The starting design is a 112-residue nanobody directed at a SpoU-type tRNA/rRNA methyltransferase domain-containing protein from Myxococcota.

Target sequence: MLELPIHRSLRFVLSSPHYPENVGAICRAMKTMGFSRLGIVRPSRLAMPSHPMAVKMAVKSWDVLEAAEIYDNIHEAIVGSDFVIGSTARRGVSGVLHPRPLAEKAVAWAAQGKRVSFLFGNEKSGLTSEELGLCDFIVRVPIAADQPSLNLAQAVQILTYELFSCALEQRAKTQG

Starting nanobody: EVQLVESGGGLVQAGGSLRLSCVASGIGANLDLMAWYRQPPGNERDWVATIVEDHTFYADSVKGRFTVSRDNAKNTLYLQMNSLEPEDTATYYCWDVNKEIWGQGTLVTVSS

Predicted starting complex, target first:
Amino acid sequence: MLELPIHRSLRFVLSSPHYPENVGAICRAMKTMGFSRLGIVRPSRLAMPSHPMAVKMAVKSWDVLEAAEIYDNIHEAIVGSDFVIGSTARRGVSGVLHPRPLAEKAVAWAAQGKRVSFLFGNEKSGLTSEELGLCDFIVRVPIAADQPSLNLAQAVQILTYELFSCALEQRAKTQG
Amino acid sequence: EVQLVESGGGLVQAGGSLRLSCVASGIGANLDLMAWYRQPPGNERDWVATIVEDHTFYADSVKGRFTVSRDNAKNTLYLQMNSLEPEDTATYYCWDVNKEIWGQGTLVTVSS
């Protein structure tokens, strides 16, 4: 498996996820792009990473699911982060970055050994205003429609793809 | 048609042990992704343990006391239950997660 600085430096944190299917699908999305570090803050009983539906959806990414760390609160989950990035679907949040410009920053930080945490809110309400207040940067995946909204695991897939694609491009430039 | 048949339930004293078995039979039967559930008297069915490849997952209430395993040659899933407590009293079911098939259940009663 290809390993780049982003794979060591970046972690992904789910705040209060509600559905086990999304937890499992997120593990798969992460692993396809080489990421393995997952944190989960106060999952519902149904959204525990051990739930059989999470296991079912985490096809060939059970190691990511098994290694997931459970936290009582968001502050514990981001301890040691140099940068915290929040994902939001809200259109009224100012200063948001699109995935690629944000990925360029994160790839550069990872190359410097900086630790970066990406926060994702729950399926029903997203990140709270308090949780967004902890973030140094906010990313929004642009979509063409007002409805339907992007599924949580789909948002993670898009962001992990942009991070990996950007890191591959940067690797190619430095090698030659 | 795939069938799951549990066995090994019974009455046991608190602190004791039991091993449950679940035999999968029929065309297409396999143990690729399997789980144990239990239904305490008067309550909903609760998840207990899951096994897929060489990965195992446990509910907090049974972690360290229960062990899920399987013998693919015998198409048999096992649940080793140690240090049993009265709260473990339930009907235990095996569940094929991919095929969405339940077994018939086996009753475990833990007396104090």
């Amino acid at each position: 498996m290809l390993e780049l600085p982003i794979h060591r430096s970046l972690r992904f944190v789910l705040s209060s996820p509600h559905y086990p299917e999304n937890v499992g699908a997120i593990c798969r999305a992460m692993k396809t792009m080489g990421f393995s570090r997952l944190g989960i803050v106060r999952p519902s009983r149904l959204a525990m990473p051990s739930h059989p539906m999470a296991v079912k959806m985490a096809v060939k990414s059970w190691d990511v699911l098994e290694a997931a760390e459970i936290y009582d609160n968001i502050h514990e989950a981001i301890v040691g982060s140099d940068f915290v990035i929040g994902s939001t679907a809200r259109r009224g949040v100012s200063g948001v970055l699109h995935p690629r410009p944000l990925a360029e920053k994160a790839v550069a930080w990872a190359a410097q050994g900086k630790r970066v945490s990406f926060l994702f809110g729950n399926e029903k309400s997203g990140l709270t205003s308090e949780e967004l207040g902890l973030c140094d940067f906010i990313v929004r995946v642009p979509i063409a429609a007002d409805q339907p909204s992007l599924n949580l695991a789909q948002a993670v897939q898009i962001l992990t793809y942009e991070l990996f694609s950007c890191a591959l491009e940067q690797r190619a430039k430095t090698q030659g | 048609e795939v069938q799951l048949v549990e066995s090994g339930g019974g009455l046991v004293q608190a602190g004791g042990s039991l091993r449950l078995s679940c035999v999968a039979s029929g065309i297409g039967a396999n143990l690729d992704l399997m789980a144990w559930y239990r239904q305490p008297p008067g309550n909903e069915r609760d998840w207990v343990a899951t096994i897929v490849e060489d990965h195992t997952f446990y509910a907090d209430s049974v972690k360290g006391r229960f062990t899920v395993s399987r013998d693919n040659a015998k198409n048999t899933l096992y649940l080793q239950m140690n240090s049993l407590e009265p709260e473990d009293t339930a009907t235990y079911y095996c569940w094929d997660v991919n095929k969405e098939i339940w077994g018939q259940g086996t009753l475990v009663t833990v007396s104090s």

All structures and binding effects described here are computed, not measured. Numbering runs sequentially along each chain rather than by an antibody scheme.

The nanobody sits on a patch of helix and loop, mainly through CDR2. Its T50 and V52 rest against target V55, and V52 also reaches target W62. Binder E53 and H55 touch W62 too, with E53 forming a salt bridge to target K60, and H55 meeting target D63 and hydrogen-bonding to E66. Binder F57 lies against target S50, V55, L65 and E66. Elsewhere, framework W47 covers target S50 and P52, CDR1 residue L33 meets target K56, and CDR3 residue V97 touches target P52 and K56.

Each variant is built on the best design so far, the incumbent, and compared with it.

## Variant 1: N98W

One would expect the N98W variant to bind far more weakly than the starting design. N98, in CDR3, only grazes target K56, yet with tryptophan there the nanobody cannot be placed reliably. So slight a contact does not explain the loss. The starting design stays.

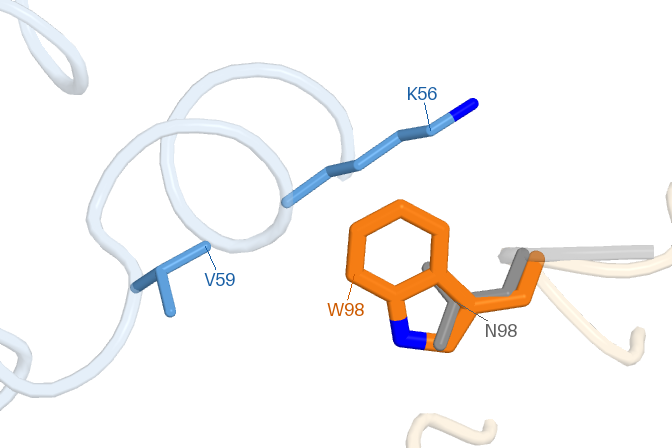
N98W near target K56 and V59, with the old side chain in gray, the new one in orange and target residues in blue. Dashes in these pictures mark polar contacts in a single prediction; the discussion ignores those that don't recur across predictions.

## Variant 2: F57R

F57R, in CDR2, probably makes a far worse binder. The phenyl ring covers a patch that includes target V55 and L65, and the arginine variant finds no dependable pose. Burying a charge there likely costs more than any pairing with target E66 could repay. F57 is kept.

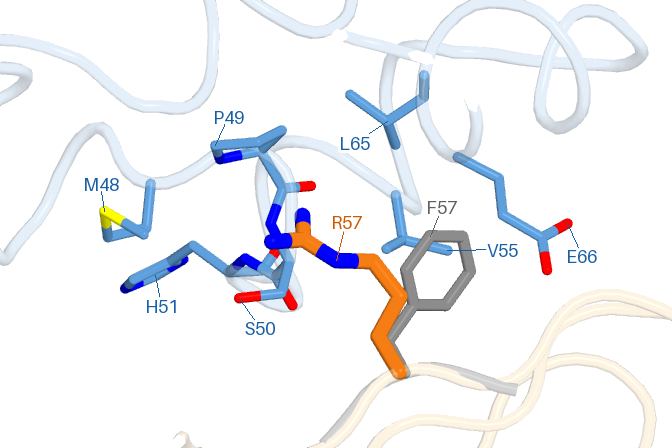
F57R laid onto the earlier design's pose, with target S50, V55, L65 and E66 among the residues shown.

## Variant 3: T50P, V97M and N98W

Together, T50P, V97M and N98W are predicted to leave the nanobody binding far more tightly. In CDR2, proline keeps the threonine's contact with target V55 and adds target S50 and P52, suggesting that a compact nonpolar ring suits this surface. In CDR3, M97 still lies against target P52 and now makes a backbone hydrogen bond to target K56, while W98 has no consistent partner.

The framework also gains: binder D46 forms a salt bridge with target R45, and binder W47 reaches target R45 and H51. No single substitution can take the credit, though N98W, harmful alone, is evidently tolerated in this company. All three are carried forward in the new incumbent.

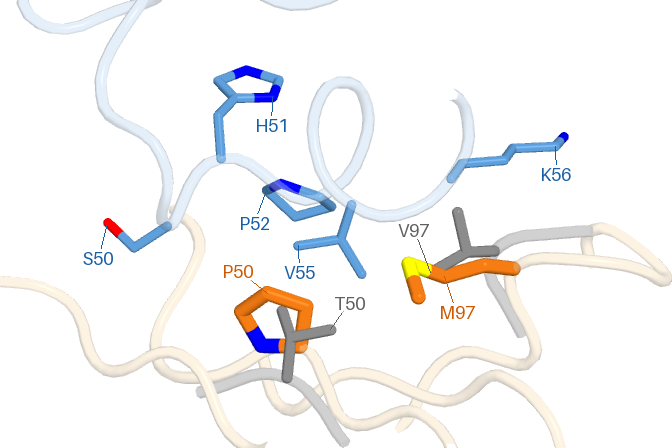
T50P and V97M with target S50, H51, P52, V55 and K56.

## Variant 4: V52F

When V52F is introduced into the incumbent, predicted binding declines sharply. The CDR2 valine fits against target V55 and W62, whereas phenylalanine leaves the binding mode uncertain. The ring is presumably too large for that space, and the substitution is dropped.

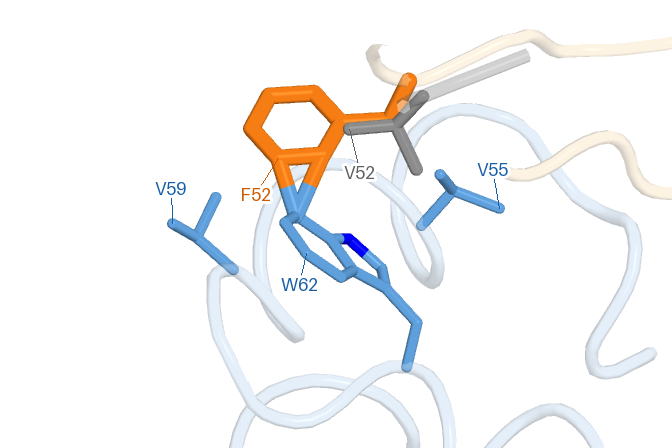
V52F beside target V55, V59 and W62.

## Variant 5: P50D

In the P50D variant, the binder's modelled hold on the target is far weaker. Proline's fit against target S50, P52 and V55 gives way to an unresolved pose. A carboxylate would probably have to shed water here with no positive partner to compensate. Proline stays.

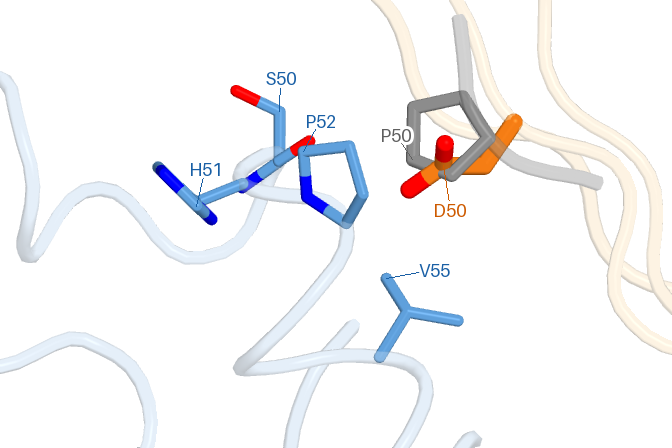
P50D laid onto the earlier design's pose, beside target S50, H51, P52 and V55.

## Variant 6: V52M, F57H and E100N

One would expect the variant combining V52M, F57H and E100N to bind far more weakly than the incumbent. Beforehand, binder V52 and F57 both touch target V55 and W62, and E100 in CDR3 forms a salt bridge with target K56. Afterwards, no reliable complex emerges. Extra length at 52, a more polar ring at 57 and the missing charge at 100 could each contribute. None is retained.

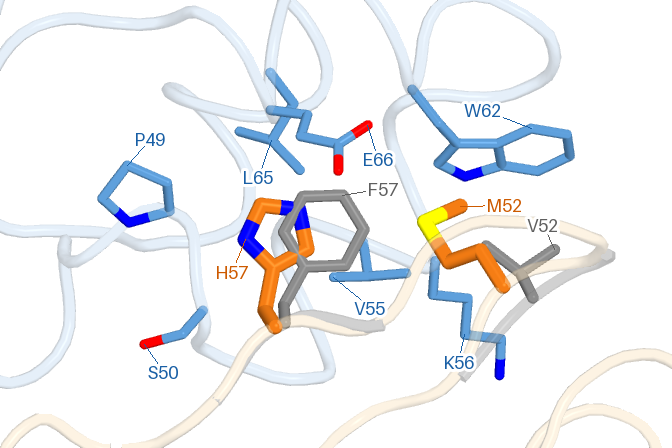
F57H and V52M laid onto the earlier design's pose, with target residues including V55, W62, L65 and E66.

## Variant 7: V52Y

The prediction for V52Y is a far worse binder. Valine's contacts with target V55 and W62 have no dependable counterpart, because the variant's placement is uncertain. Tyrosine echoes phenylalanine, strengthening the inference that this position lacks room for an aromatic ring. The incumbent stands.

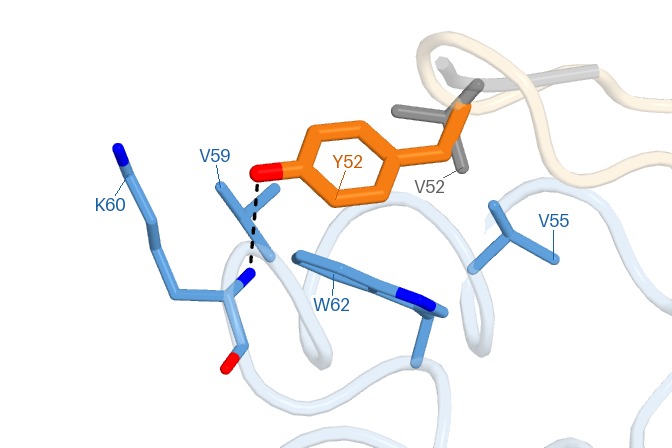
V52Y with target V55, V59, K60 and W62.

## Variant 8: M97F

M97F probably leaves the nanobody binding much less tightly. Phenylalanine still touches target P52, but the backbone hydrogen bond to target K56 disappears. The losses spread: binder Y37 leaves target P52, binder E53 leaves target W62, and binder E100 loses its salt bridge to K56. The rigid ring may shift the nanobody where flexible methionine adapts. M97 remains.

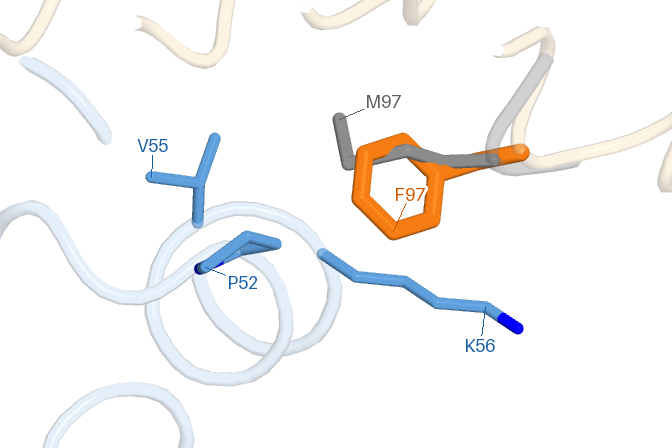
M97F beside target P52, V55 and K56.

## Variant 9: E53T

When E53T enters the incumbent, computed binding falls steeply. The CDR2 glutamate pairs with target K60 and lies against target W62, while threonine makes no lasting contact. It seems to lack both the charge and the reach for this job, so E53 is kept.

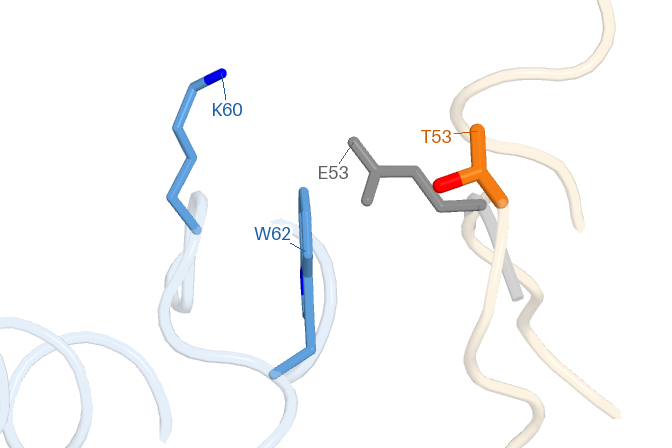
E53T with target K60 and W62.

## Variant 10: F57Y

With F57Y, the binder's predicted grip is far weaker. In the incumbent, F57 nestles among target S50, V55, W62, L65 and E66, and adding just a hydroxyl makes the pose unreliable. The site may offer that group neither room nor a well-placed hydrogen-bond partner. The variant is set aside.

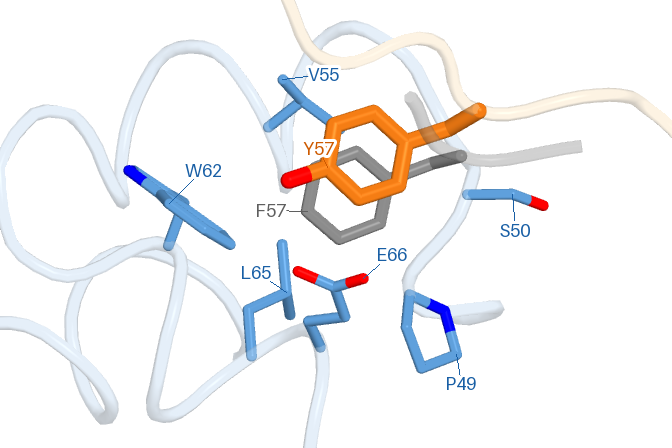
F57Y among target P49, S50, V55, W62, L65 and E66.

## Variant 11: P50M

The P50M variant would be expected to bind far more weakly than the incumbent. Without proline against target S50, P52 and V55, the nanobody again has no settled placement. Since nonpolar methionine fares badly as well as aspartate, compact shape or backbone restraint probably matters beyond hydrophobicity. P50 stays.

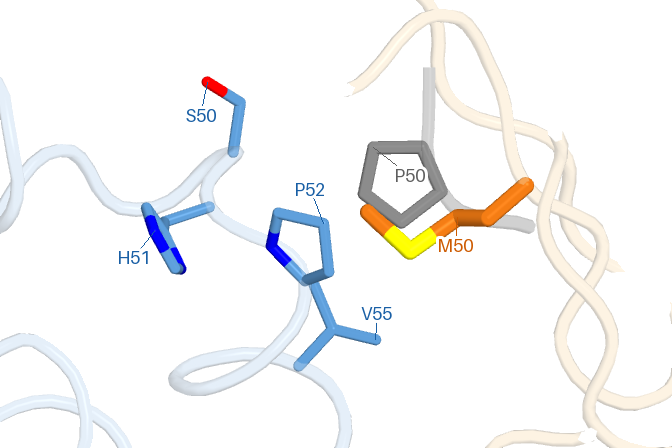
P50M laid onto the earlier design's pose, near target S50, H51, P52 and V55.

## Variant 12: F57L

F57L is predicted to give a much poorer binder. Leucine preserves the nonpolar character facing target V55, W62 and L65, yet yields no trustworthy pose. Alongside the other substitutions here, this suggests that the site needs a broad, flat ring without polar groups. The incumbent is unchanged.

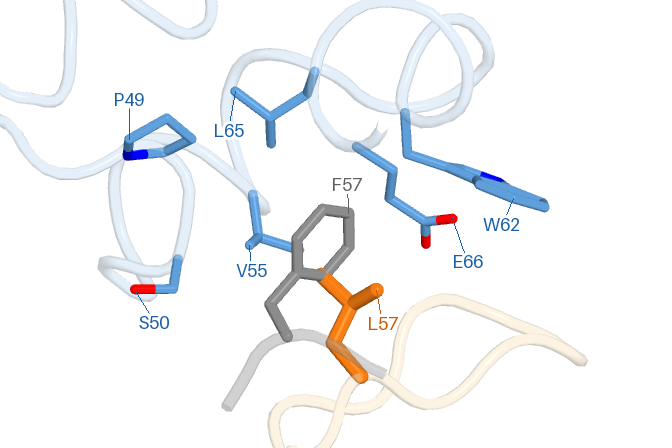
F57L with target P49, S50, V55, W62, L65 and E66.

## Variant 13: H55F

H55F, in CDR2, is expected to leave the nanobody binding more tightly. Phenylalanine keeps histidine's contacts with target W62 and D63, and trades the hydrogen bond to target E66 for packing against that residue. Better nonpolar contact plausibly outweighs a hydrogen bond that competes with water. This variant becomes the incumbent.

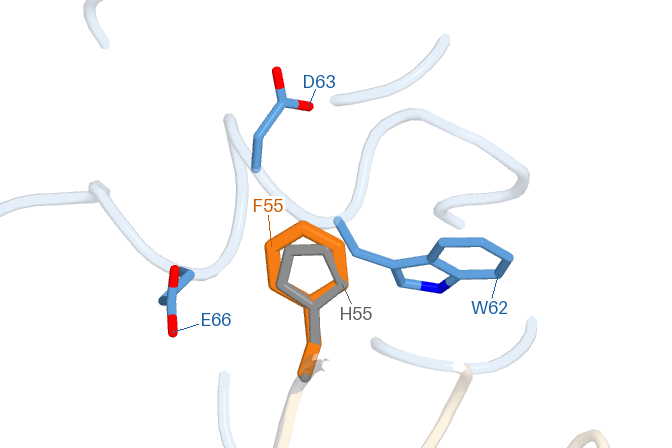
H55F beside target W62, D63 and E66.

## Variant 14: V52D, E53K and F55L

When V52D, E53K and F55L are introduced together, modelled binding declines greatly. Binder D52 takes over the salt bridge to target K60 and still touches W62, but leaves target V55. Binder K53 finds no stable partner, perhaps repelled by K60, and L55 only brushes target W62, giving up D63 and E66. Framework W47 also loses its contact with target R45 and its hydrogen bond to the backbone of target S50. The relocated salt bridge apparently cannot offset these losses, and all three substitutions are discarded.

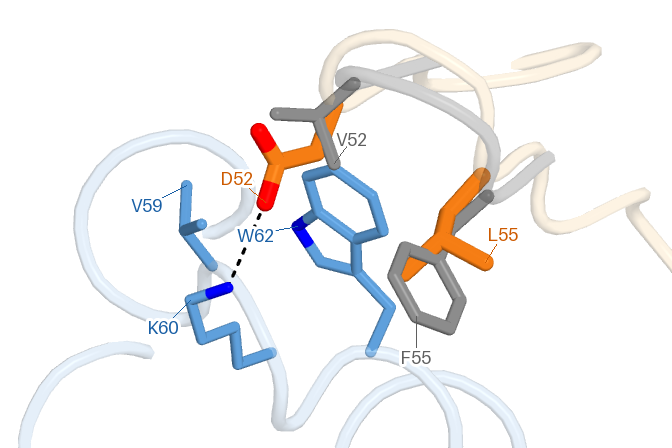
V52D and F55L, with the old binder laid onto the new pose, near target V59, K60 and W62.

## Variant 15: V52A

In the V52A variant, the binder's predicted hold is stronger. Alanine gives up valine's contact with target V55 and keeps the one with target W62, so the contacts alone do not explain the gain. A smaller side chain may let CDR2 settle more comfortably, which fits the poor showing of larger residues here. V52A joins the incumbent.

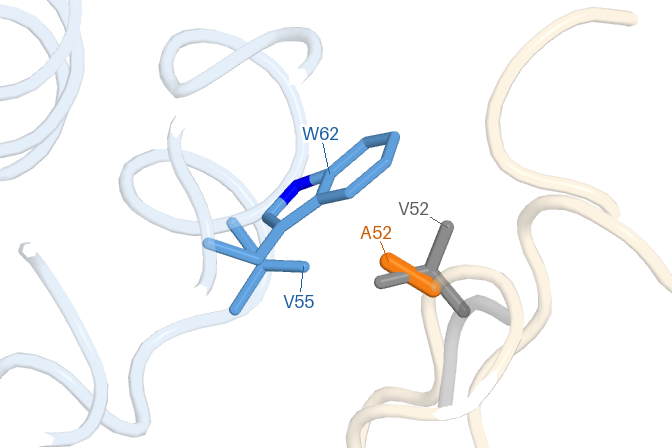
V52A beside target V55 and W62.

## Variant 16: L33Q, M97K and W98T

One would expect L33Q, M97K and W98T together to weaken binding greatly. In the incumbent, L33 now rests on target W62, W98 lies against target K56, and M97 touches target P52 while keeping its backbone hydrogen bond to K56. The variant has no reliable pose. All three positions become more polar, and lysine may be unwelcome near target K56, but the effects cannot be separated. The incumbent is retained.

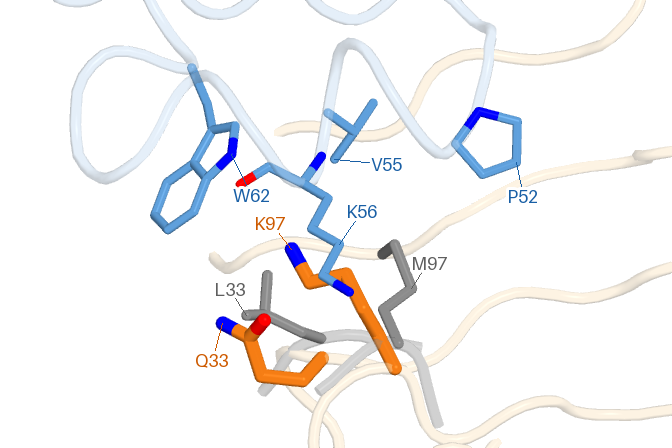
M97K and L33Q laid onto the earlier design's pose, with target P52, V55, K56 and W62.

## The resulting design and what the target favors

The best design overall carries T50P, V52A, H55F, V97M and N98W. It is predicted to bind far better than the starting nanobody, and its interface is modelled with confidence.

Final nanobody: EVQLVESGGGLVQAGGSLRLSCVASGIGANLDLMAWYRQPPGNERDWVAPIAEDFTFYADSVKGRFTVSRDNAKNTLYLQMNSLEPEDTATYYCWDMWKEIWGQGTLVTVSS

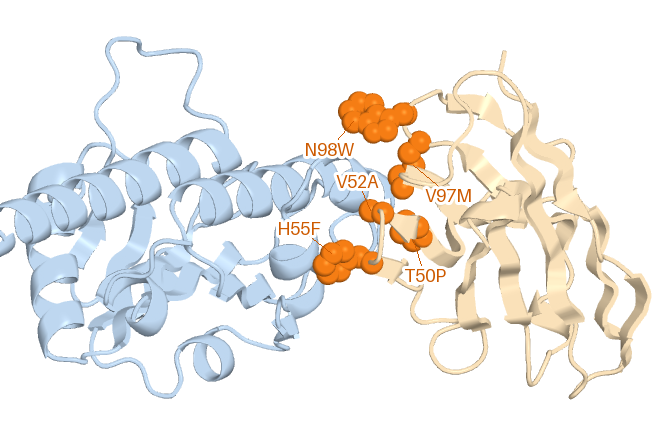
The whole final complex, with the target in pale blue, the binder in pale orange and side chains that differ from the start as orange spheres.

The predictions favor a closely fitted, largely nonpolar CDR2 over target P52, V55, W62 and L65. At binder position 50 they prefer proline to aspartate or methionine, and at 52 small alanine does best. Phenylalanine is preferred at 55, against target W62, D63 and E66, and at 57, where even tyrosine and leucine are poor replacements.

Around this core, the favored design pairs acidic binder residues with basic target residues: E53 with K60, D46 with R45 and E100 with K56. Only E53 is tested on its own. Framework W47 and Y37 help cover target P52, as does flexible M97, while binder Y58 makes a backbone hydrogen bond to target S50. Binder L33 and W98 add packing on target W62 and K56 respectively, though their individual value is unproven.

The predictions argue against bulk at binder position 52, a charged or long side chain at 50, a short neutral one at 53, any of the tested replacements for F57, and phenylalanine at 97. Added hydrophobic bulk often lowers predicted binding, so the size and shape of each side chain deserve as much attention as its chemistry.